Biochemist: What is the starting design, and how does it sit?

Structural biologist: It is an antibody Fv against a predicted GNAT superfamily acetyltransferase from Micromonospora. All structures and outcomes here are computed, with no experimental check.

Biochemist: So these are the sequences, with each chain numbered sequentially, HC for heavy and LC for light.

Target: MSSEEQALVAEELIDSVERGRFELYRDGELVGWLYYTHLKPNRYALRHTEVESSHQHQGVAGAMVRRVFDEIRAREGTITAICPFVVEFLSRTTTYADLIDARHPGYSDRAAAESAQAKTGG

Starting Fv: VH: QVQLQQSGAELVRPGTSVKISCKASGYDFAKHENGWVKQRPGHGLEWIGDIIPAIGDINYNEKFKGKATLTADTSSSTAYMQLSSLTSEDSAVYFCATNYNDVMYWGQGTTLTVSS VL: DIQMTQSSSSFSVSLGDRTTITCKASEDVKKNLAWFQQKPGNAPRLLISGASNLETGVPSRFSGSGSGKDYTLSITSLQTEDVATYYCQQDNSIIITFGGGTKLEIK

The predicted pose of the binder on its target:
Amino acid sequence: MSSEEQALVAEELIDSVERGRFELYRDGELVGWLYYTHLKPNRYALRHTEVESSHQHQGVAGAMVRRVFDEIRAREGTITAICPFVVEFLSRTTTYADLIDARHPGYSDRAAAESAQAKTGG
Amino acid sequence: QVQLQQSGAELVRPGTSVKISCKASGYDFAKHENGWVKQRPGHGLEWIGDIIPAIGDINYNEKFKGKATLTADTSSSTAYMQLSSLTSEDSAVYFCATNYNDVMYWGQGTTLTVSS
Amino acid sequence: DIQMTQSSSSFSVSLGDRTTITCKASEDVKKNLAWFQQKPGNAPRLLISGASNLETGVPSRFSGSGSGKDYTLSITSLQTEDVATYYCQQDNSIIITFGGGTKLEIK
Repeated sequence: MSSEEQALVAEELIDSVERGRFELYRDGELVGWLYYTHLKPNRYALRHTEVESSHQHQGVAGAMVRRVFDEIRAREGTITAICPFVVEFLSRTTTYADLIDARHPGYSDRAAAESAQAKTGG
Repeated sequence: QVQLQQSGAELVRPGTSVKISCKASGYDFAKHENGWVKQRPGHGLEWIGDIIPAIGDINYNEKFKGKATLTADTSSSTAYMQLSSLTSEDSAVYFCATNYNDVMYWGQGTTLTVSS
Repeated sequence: DIQMTQSSSSFSVSLGDRTTITCKASEDVKKNLAWFQQKPGNAPRLLISGASNLETGVPSRFSGSGSGKDYTLSITSLQTEDVATYYCQQDNSIIITFGGGTKLEIK
């Protein structure tokens, strides 16, 4: 994204507690969402990532995940990595390794995460 | 109020299987850890594993992989543990436990006796 | 696995006295340490969570302290109902482990 495009795009992450998901908005438009489940106060099982179809291939999922991780860190929370995209994201960096829940880290391998979802969803 | 009610005592033969149940009430069963602990007479406590039904997260103590199988039925708020290929070493009291709001609640225990 | 060691398997202590029970972890458990009391025929009862947080309904004569690998449960003014076995437990890893237990008896 060019510097001018970044300057014209207002990006906001909203925690939709009623829907159980974080929502990413760009210029007031919902562009992606990440479903979560609380296991305990401030423990977030990150289950499923979606990007609005017209905004695919624009780095939405990666941008959203970074903002979600920053927000969970600010809440002094932890992550259980269930969503395959989140698992792969965590495998490519150590920046957020401190957020991974010690008791319930979730998957460390994207293929395992994808296989588990295929068994539950078909 | 959180309550965990376990199924009754079991007397079984070696080589068979048994399924112990733990019915939960007073909290959102599916979103919390539902764990199992073994205690043999005169021995300490051994964590077997736990399950969080809402996300399908199951963790086992390596010592119990292949021995214990954890399942849950969210419609009845009941956790289950099946123990297979029973031997005398499996004779113990088994507790279910849940961690709810940073407080651990325990079932009353189920005595399993494996005898020929 | 994180090993939890309670060096004493039993203590005999006089009524009204102070006693301490120690627990050593094989690695830093970052205060993810609980203490349980168990009387014969009963399930364990949570006394202390987070190394030092007294559970609601537990008498104030119980307290917990420690950090890193070394943790202590203290009982002041010992009462007859405190006769029990005491276990430490860590939950700083996927695998939960317990100490071997310390049986407390009254002289």

Structural biologist: The Fv covers the target's strands around L39 and R43 and its A102–P105 loop. HC E33, D50 and D102 form salt bridges with target R43, R103 and K40, respectively. HC I52 and I55 rest on target L39, HC D57 and N59 hydrogen-bond to target H104, and LC CDR3 lies along the loop.

Biochemist: Would HC E33T with LC D91N/I94L bind better or worse than the start?

Structural biologist: Far worse, in the prediction, with no reliable pose. Threonine cannot keep HC E33's salt bridge to target R43, a plausible cause, but the two LC CDR3 mutations may contribute.

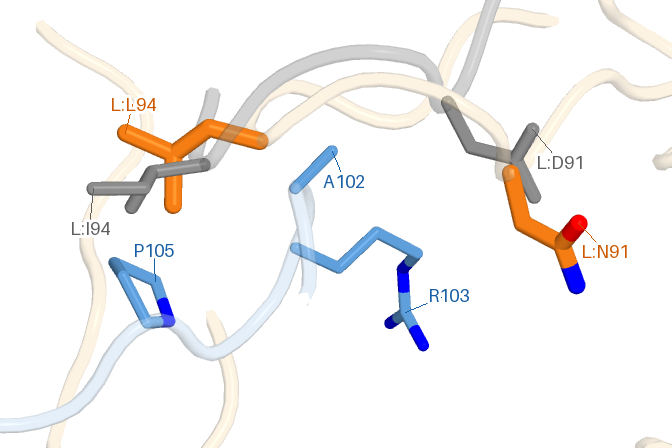
LC I94L/D91N near target A102, R103 and P105, with old side chains gray, new ones orange and target residues blue. Dashes in these pictures mark polar contacts in a single prediction; the text follows the consensus of the predictions, so the two can differ.

Biochemist: Does HC E33Q/D102W with LC I96D compromise recognition?

Structural biologist: Yes, severely in the model, which finds no convincing placement. Two acids that paired with target R43 and K40 disappear, along with the isoleucine lying against target R103. Their effects cannot be separated.

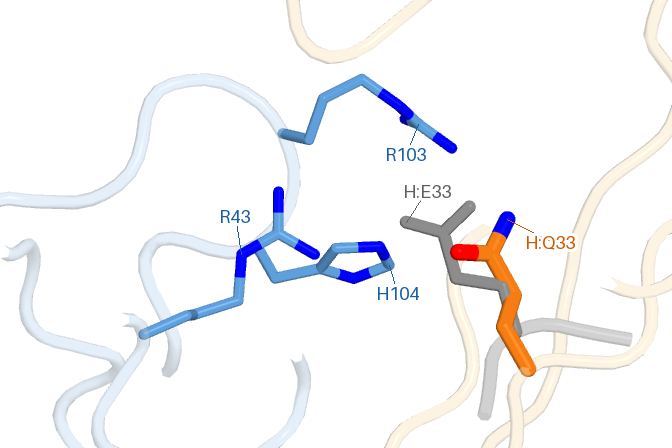
HC E33Q, laid onto the earlier pose, with target R43, R103 and H104.

Biochemist: What does LC S93R do to affinity?

Structural biologist: It sharply reduces predicted affinity and leaves the pose uncertain. This CDR3 serine hydrogen-bonds through its backbone to target R103. Arginine probably brings too much bulk and like charge beside that residue.

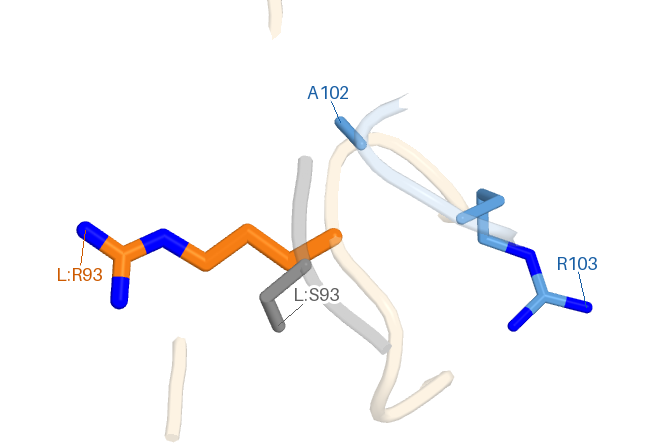
LC S93R with target A102 and R103.

Biochemist: Does LC D91S retain, exceed or fall short of the starting binding?

Structural biologist: It exceeds it, by prediction, and becomes the best design so far. Both side chains only graze target R103, so the gain may be indirect. HC K31 gains a backbone hydrogen bond with target K40, HC H32 settles against that lysine, and HC D50 replaces E33 in bonding to target H104.

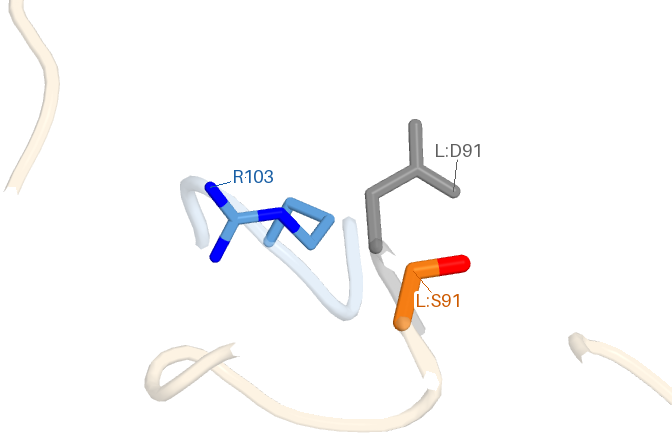
LC D91S beside target R103.

Biochemist: What's the verdict on HC K31T with LC S91W/I95D?

Structural biologist: Unfavourable, with much weaker predicted binding. HC T31 keeps the contacts with target L39 and K40, and both LC positions still just skim target R103. The contacts don't explain the drop.

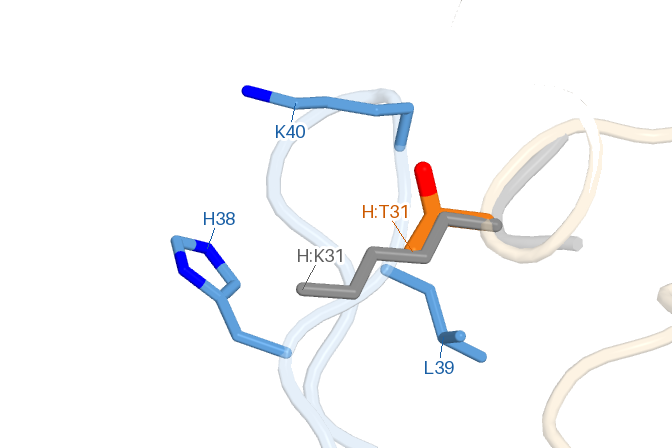
HC K31T with target H38, L39 and K40.

Biochemist: Which binds more tightly, HC D57Y with LC L33V/N92H or the best design so far?

Structural biologist: The best design so far, by a wide computed margin. In HC CDR2, tyrosine trades aspartate's hydrogen bond to target H104 for packing on target I82, G106 and Y107. The Fv shifts, and HC CDR1 loses contacts with target L39 and K40. Neither new LC residue makes steady contact.

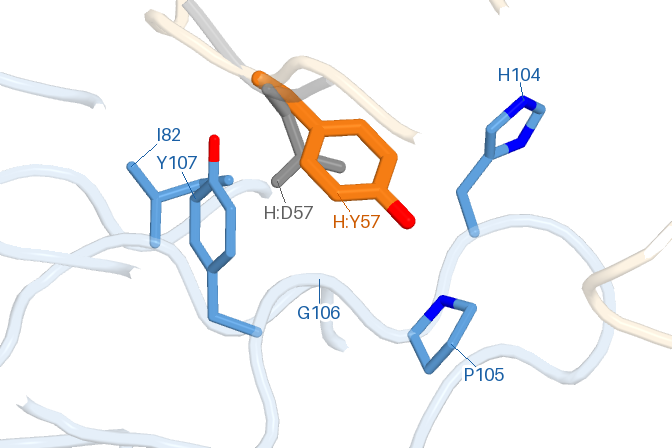
HC D57Y, the old binder laid onto the new pose, with target I82, H104, P105, G106 and Y107.

Biochemist: Would HC I52T/N59Q bind better or worse?

Structural biologist: Far worse, as modelled. HC Q59 keeps its hydrogen bonds to target R103 and H104. But where isoleucine spans target L39, R43 and H104, the smaller, polar threonine reaches only L39. I suspect that lost packing, though neither mutation appears alone.

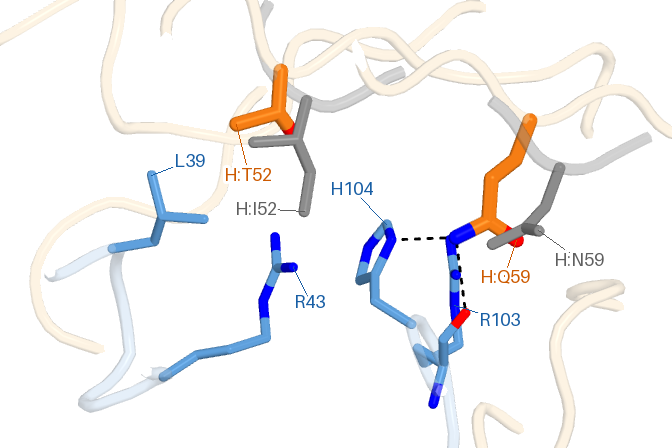
HC I52T/N59Q with target L39, R43, R103 and H104.

Biochemist: Does HC E33H/A54E with LC I94D compromise recognition?

Structural biologist: Yes, the predicted loss is large, and no dependable pose emerges. HC E33 bridges both target R43 and R103 in the best design so far, which histidine is unlikely to do. The mutant also puts acids near hydrophobic target L39 and P105, so the blame may be shared.

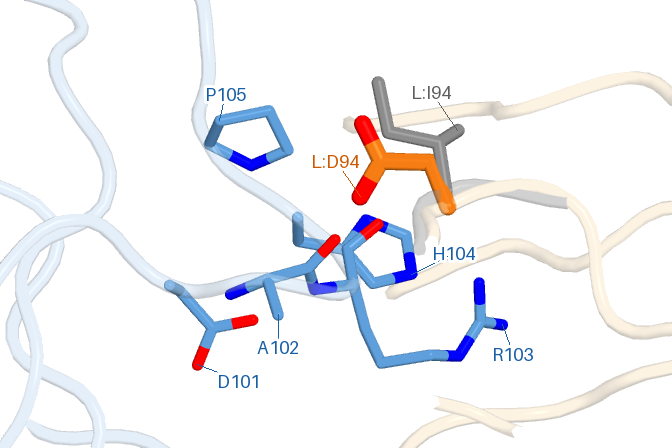
LC I94D, laid onto the earlier pose, with target D101 through P105.

Biochemist: What does HC D57Y alone do to affinity?

Structural biologist: It lowers computed affinity. The ring again leaves target H104 for I82, G106 and Y107, the pose moves, and HC CDR1 loses its grip on target L39 and K40. This mutation is enough to cause that exchange, and the new packing apparently cannot repay it.

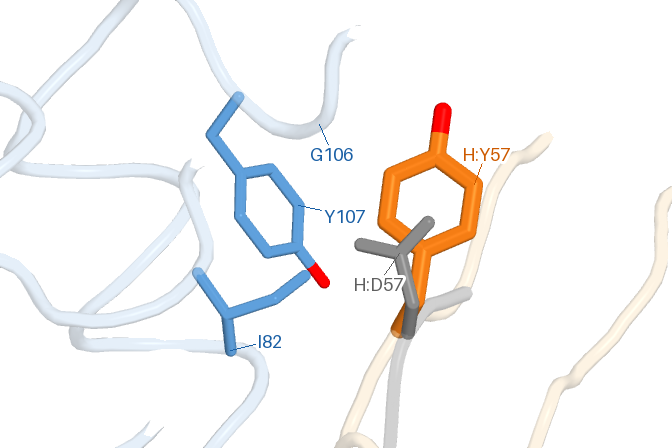
HC D57Y, the old binder laid onto the new pose, with target I82, G106 and Y107.

Biochemist: Does HC D57Y/N99Q with LC I94V match, exceed or fall short of the best design so far?

Structural biologist: It is predicted to fall short. The tyrosine sits as before in a shifted pose, while HC Q99 only brushes target R103. LC V94 still touches target P105 but lacks the backbone bonds to A102 and R103, and HC E33 loses its bridge to target R43.

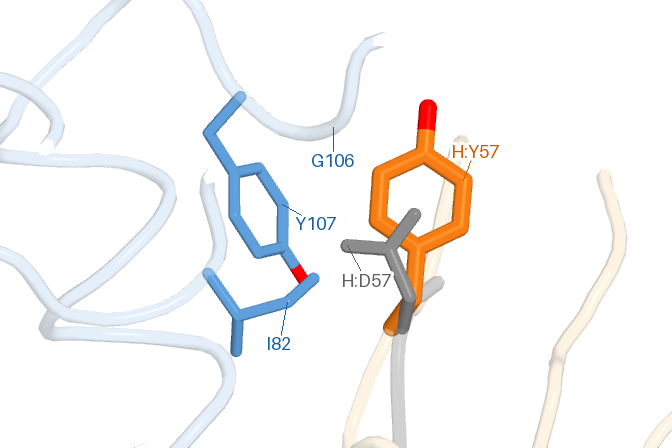
HC D57Y against target I82, G106 and Y107, with the old binder laid onto the new pose.

Biochemist: And the verdict on HC D57Y with LC N32K/I94V?

Structural biologist: Strongly unfavourable for expected binding. LC V94 keeps all of isoleucine's contacts, and LC K32 makes no steady ones. The tyrosine now also touches target H104, without a hydrogen bond, yet HC CDR1 again releases target L39 and K40.

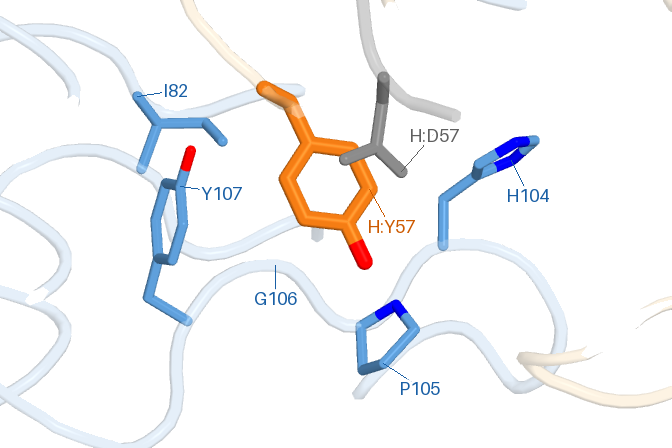
HC D57Y with target I82, H104, P105, G106 and Y107.

Biochemist: Which binds more tightly, HC H32N/Y100D or the best design so far?

Structural biologist: The mutant, in the model, so it takes over, with LC S91 retained. Asparagine lies against target K40 just as histidine does, and HC 100, in CDR3, has no steady contact either way. An acid might suit the nearby lysine, but the contacts don't account for the gain.

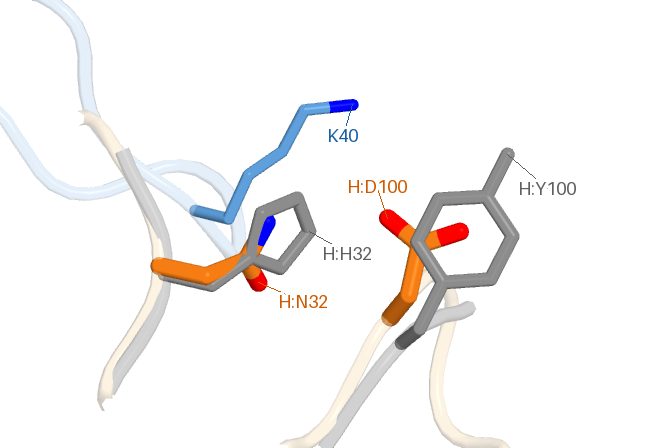
HC H32N/Y100D with target K40.

Biochemist: Would HC D57Y bind better or worse on this background?

Structural biologist: Far worse, by prediction. The tyrosine again gives up target H104 and the Fv shifts. HC I55 gains packing on target R47 and I82, but HC K31 and N32 come away from target L39 and K40.

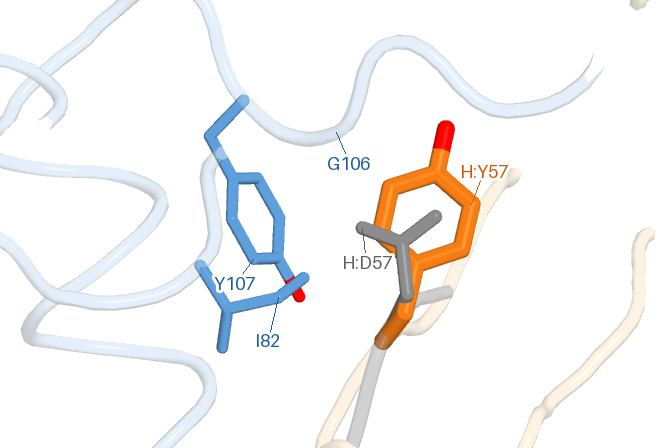
HC D57Y near target I82, G106 and Y107, with the old binder laid onto the new pose.

Biochemist: Does HC D57Y with LC E55Q/I94V compromise recognition?

Structural biologist: Yes, heavily, as computed. LC 55, in CDR2, makes no lasting contact before or after. With the tyrosine on target I82, G106 and Y107, the shifted Fv loses HC CDR1's hold on target K40, HC E33's bridge to R43 and LC 94's backbone bonds.

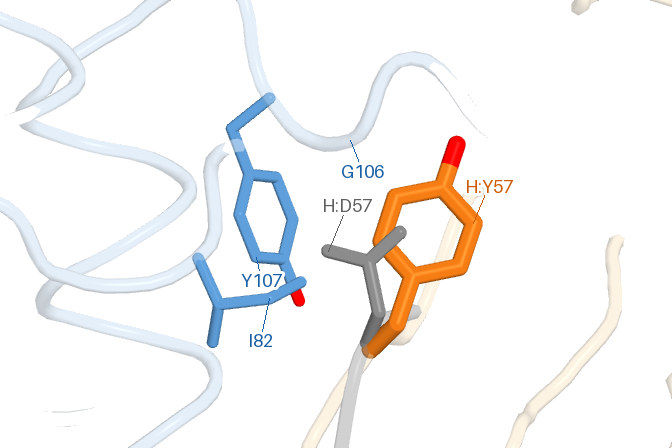
HC D57Y and target I82, G106 and Y107, with the old binder laid onto the new pose.

Biochemist: What does LC N32K/S91N/I94V do to affinity?

Structural biologist: It raises predicted affinity, making this the best design so far. LC N91 hydrogen-bonds to and packs against target R103, which serine only grazed. LC V94 preserves the loop contacts, LC K32 brushes target A102, and HC N101 now meets target P41. The longer polar side chain at LC 91 is a plausible contributor, though it isn't isolated.

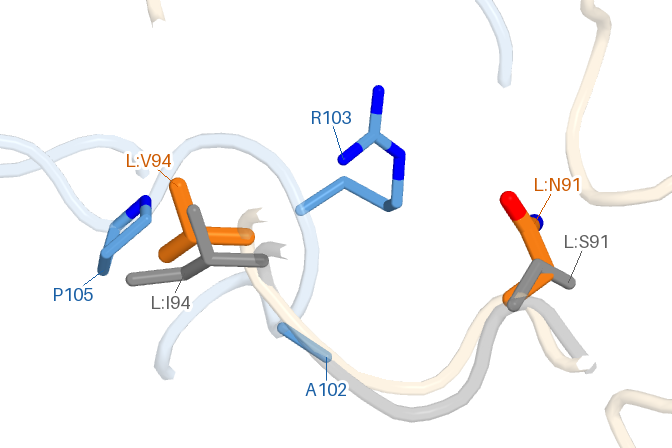
LC I94V/S91N with target A102, R103 and P105.

Biochemist: Does HC I52V/D100S with LC I96Q retain, exceed or fall short of that binding?

Structural biologist: It falls short in the model. The shorter valine loses target R43, and serine loses light contact with target K40 and P41. LC Q96 still lies against target R103, but that arginine changes partners, gaining HC D102 and a backbone bond from LC N91 while losing HC D50, LC N91's earlier hydrogen bond and LC S93. No single cause stands out.

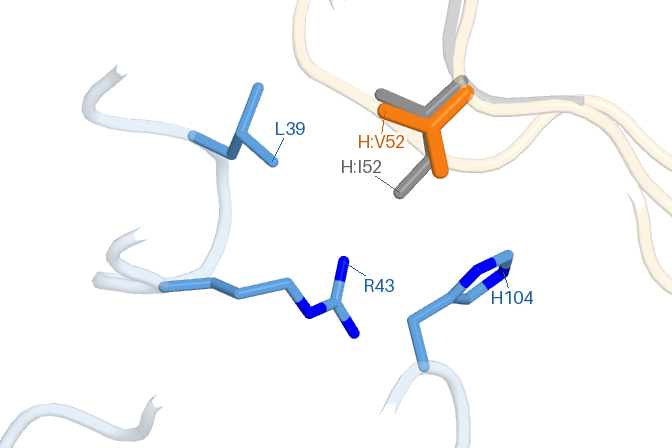
HC I52V with target L39, R43 and H104.

Biochemist: Which design is best overall?

Structural biologist: The one carrying HC H32N/Y100D and LC N32K/D91N/I94V relative to the start. Its predicted binding is far better, and its interface is modelled confidently.

Final Fv: VH: QVQLQQSGAELVRPGTSVKISCKASGYDFAKNENGWVKQRPGHGLEWIGDIIPAIGDINYNEKFKGKATLTADTSSSTAYMQLSSLTSEDSAVYFCATNDNDVMYWGQGTTLTVSS VL: DIQMTQSSSSFSVSLGDRTTITCKASEDVKKKLAWFQQKPGNAPRLLISGASNLETGVPSRFSGSGSGKDYTLSITSLQTEDVATYYCQQNNSVIITFGGGTKLEIK

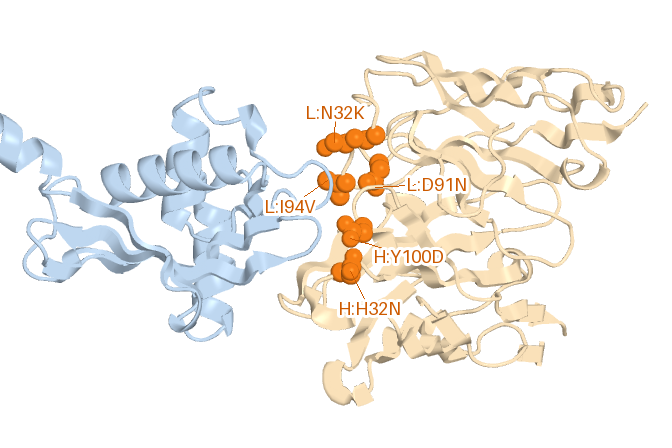
The final complex, target pale blue and binder pale orange, with side chains that differ from the start as orange spheres.

Biochemist: So what does this target want?

Structural biologist: The predictions favor acids at HC 33 and 50 facing target R43 and R103, with R103 further enclosed by asparagine at LC 91 and isoleucine at LC 96. Target H104 takes hydrogen bonds from the compact polar side chains of HC D50, D57 and N59. Isoleucines at HC 52 and 55 cover target L39, a branched hydrophobic residue at LC 94 meets target P105, and HC 31 and 32 hold target K40.

They argue clearly against arginine at LC 93 and against tyrosine at HC 57, whose new packing consistently comes with a looser hold on target K40. Replacing HC E33 or shrinking HC I52 also looks costly, though that evidence comes only from combined mutations.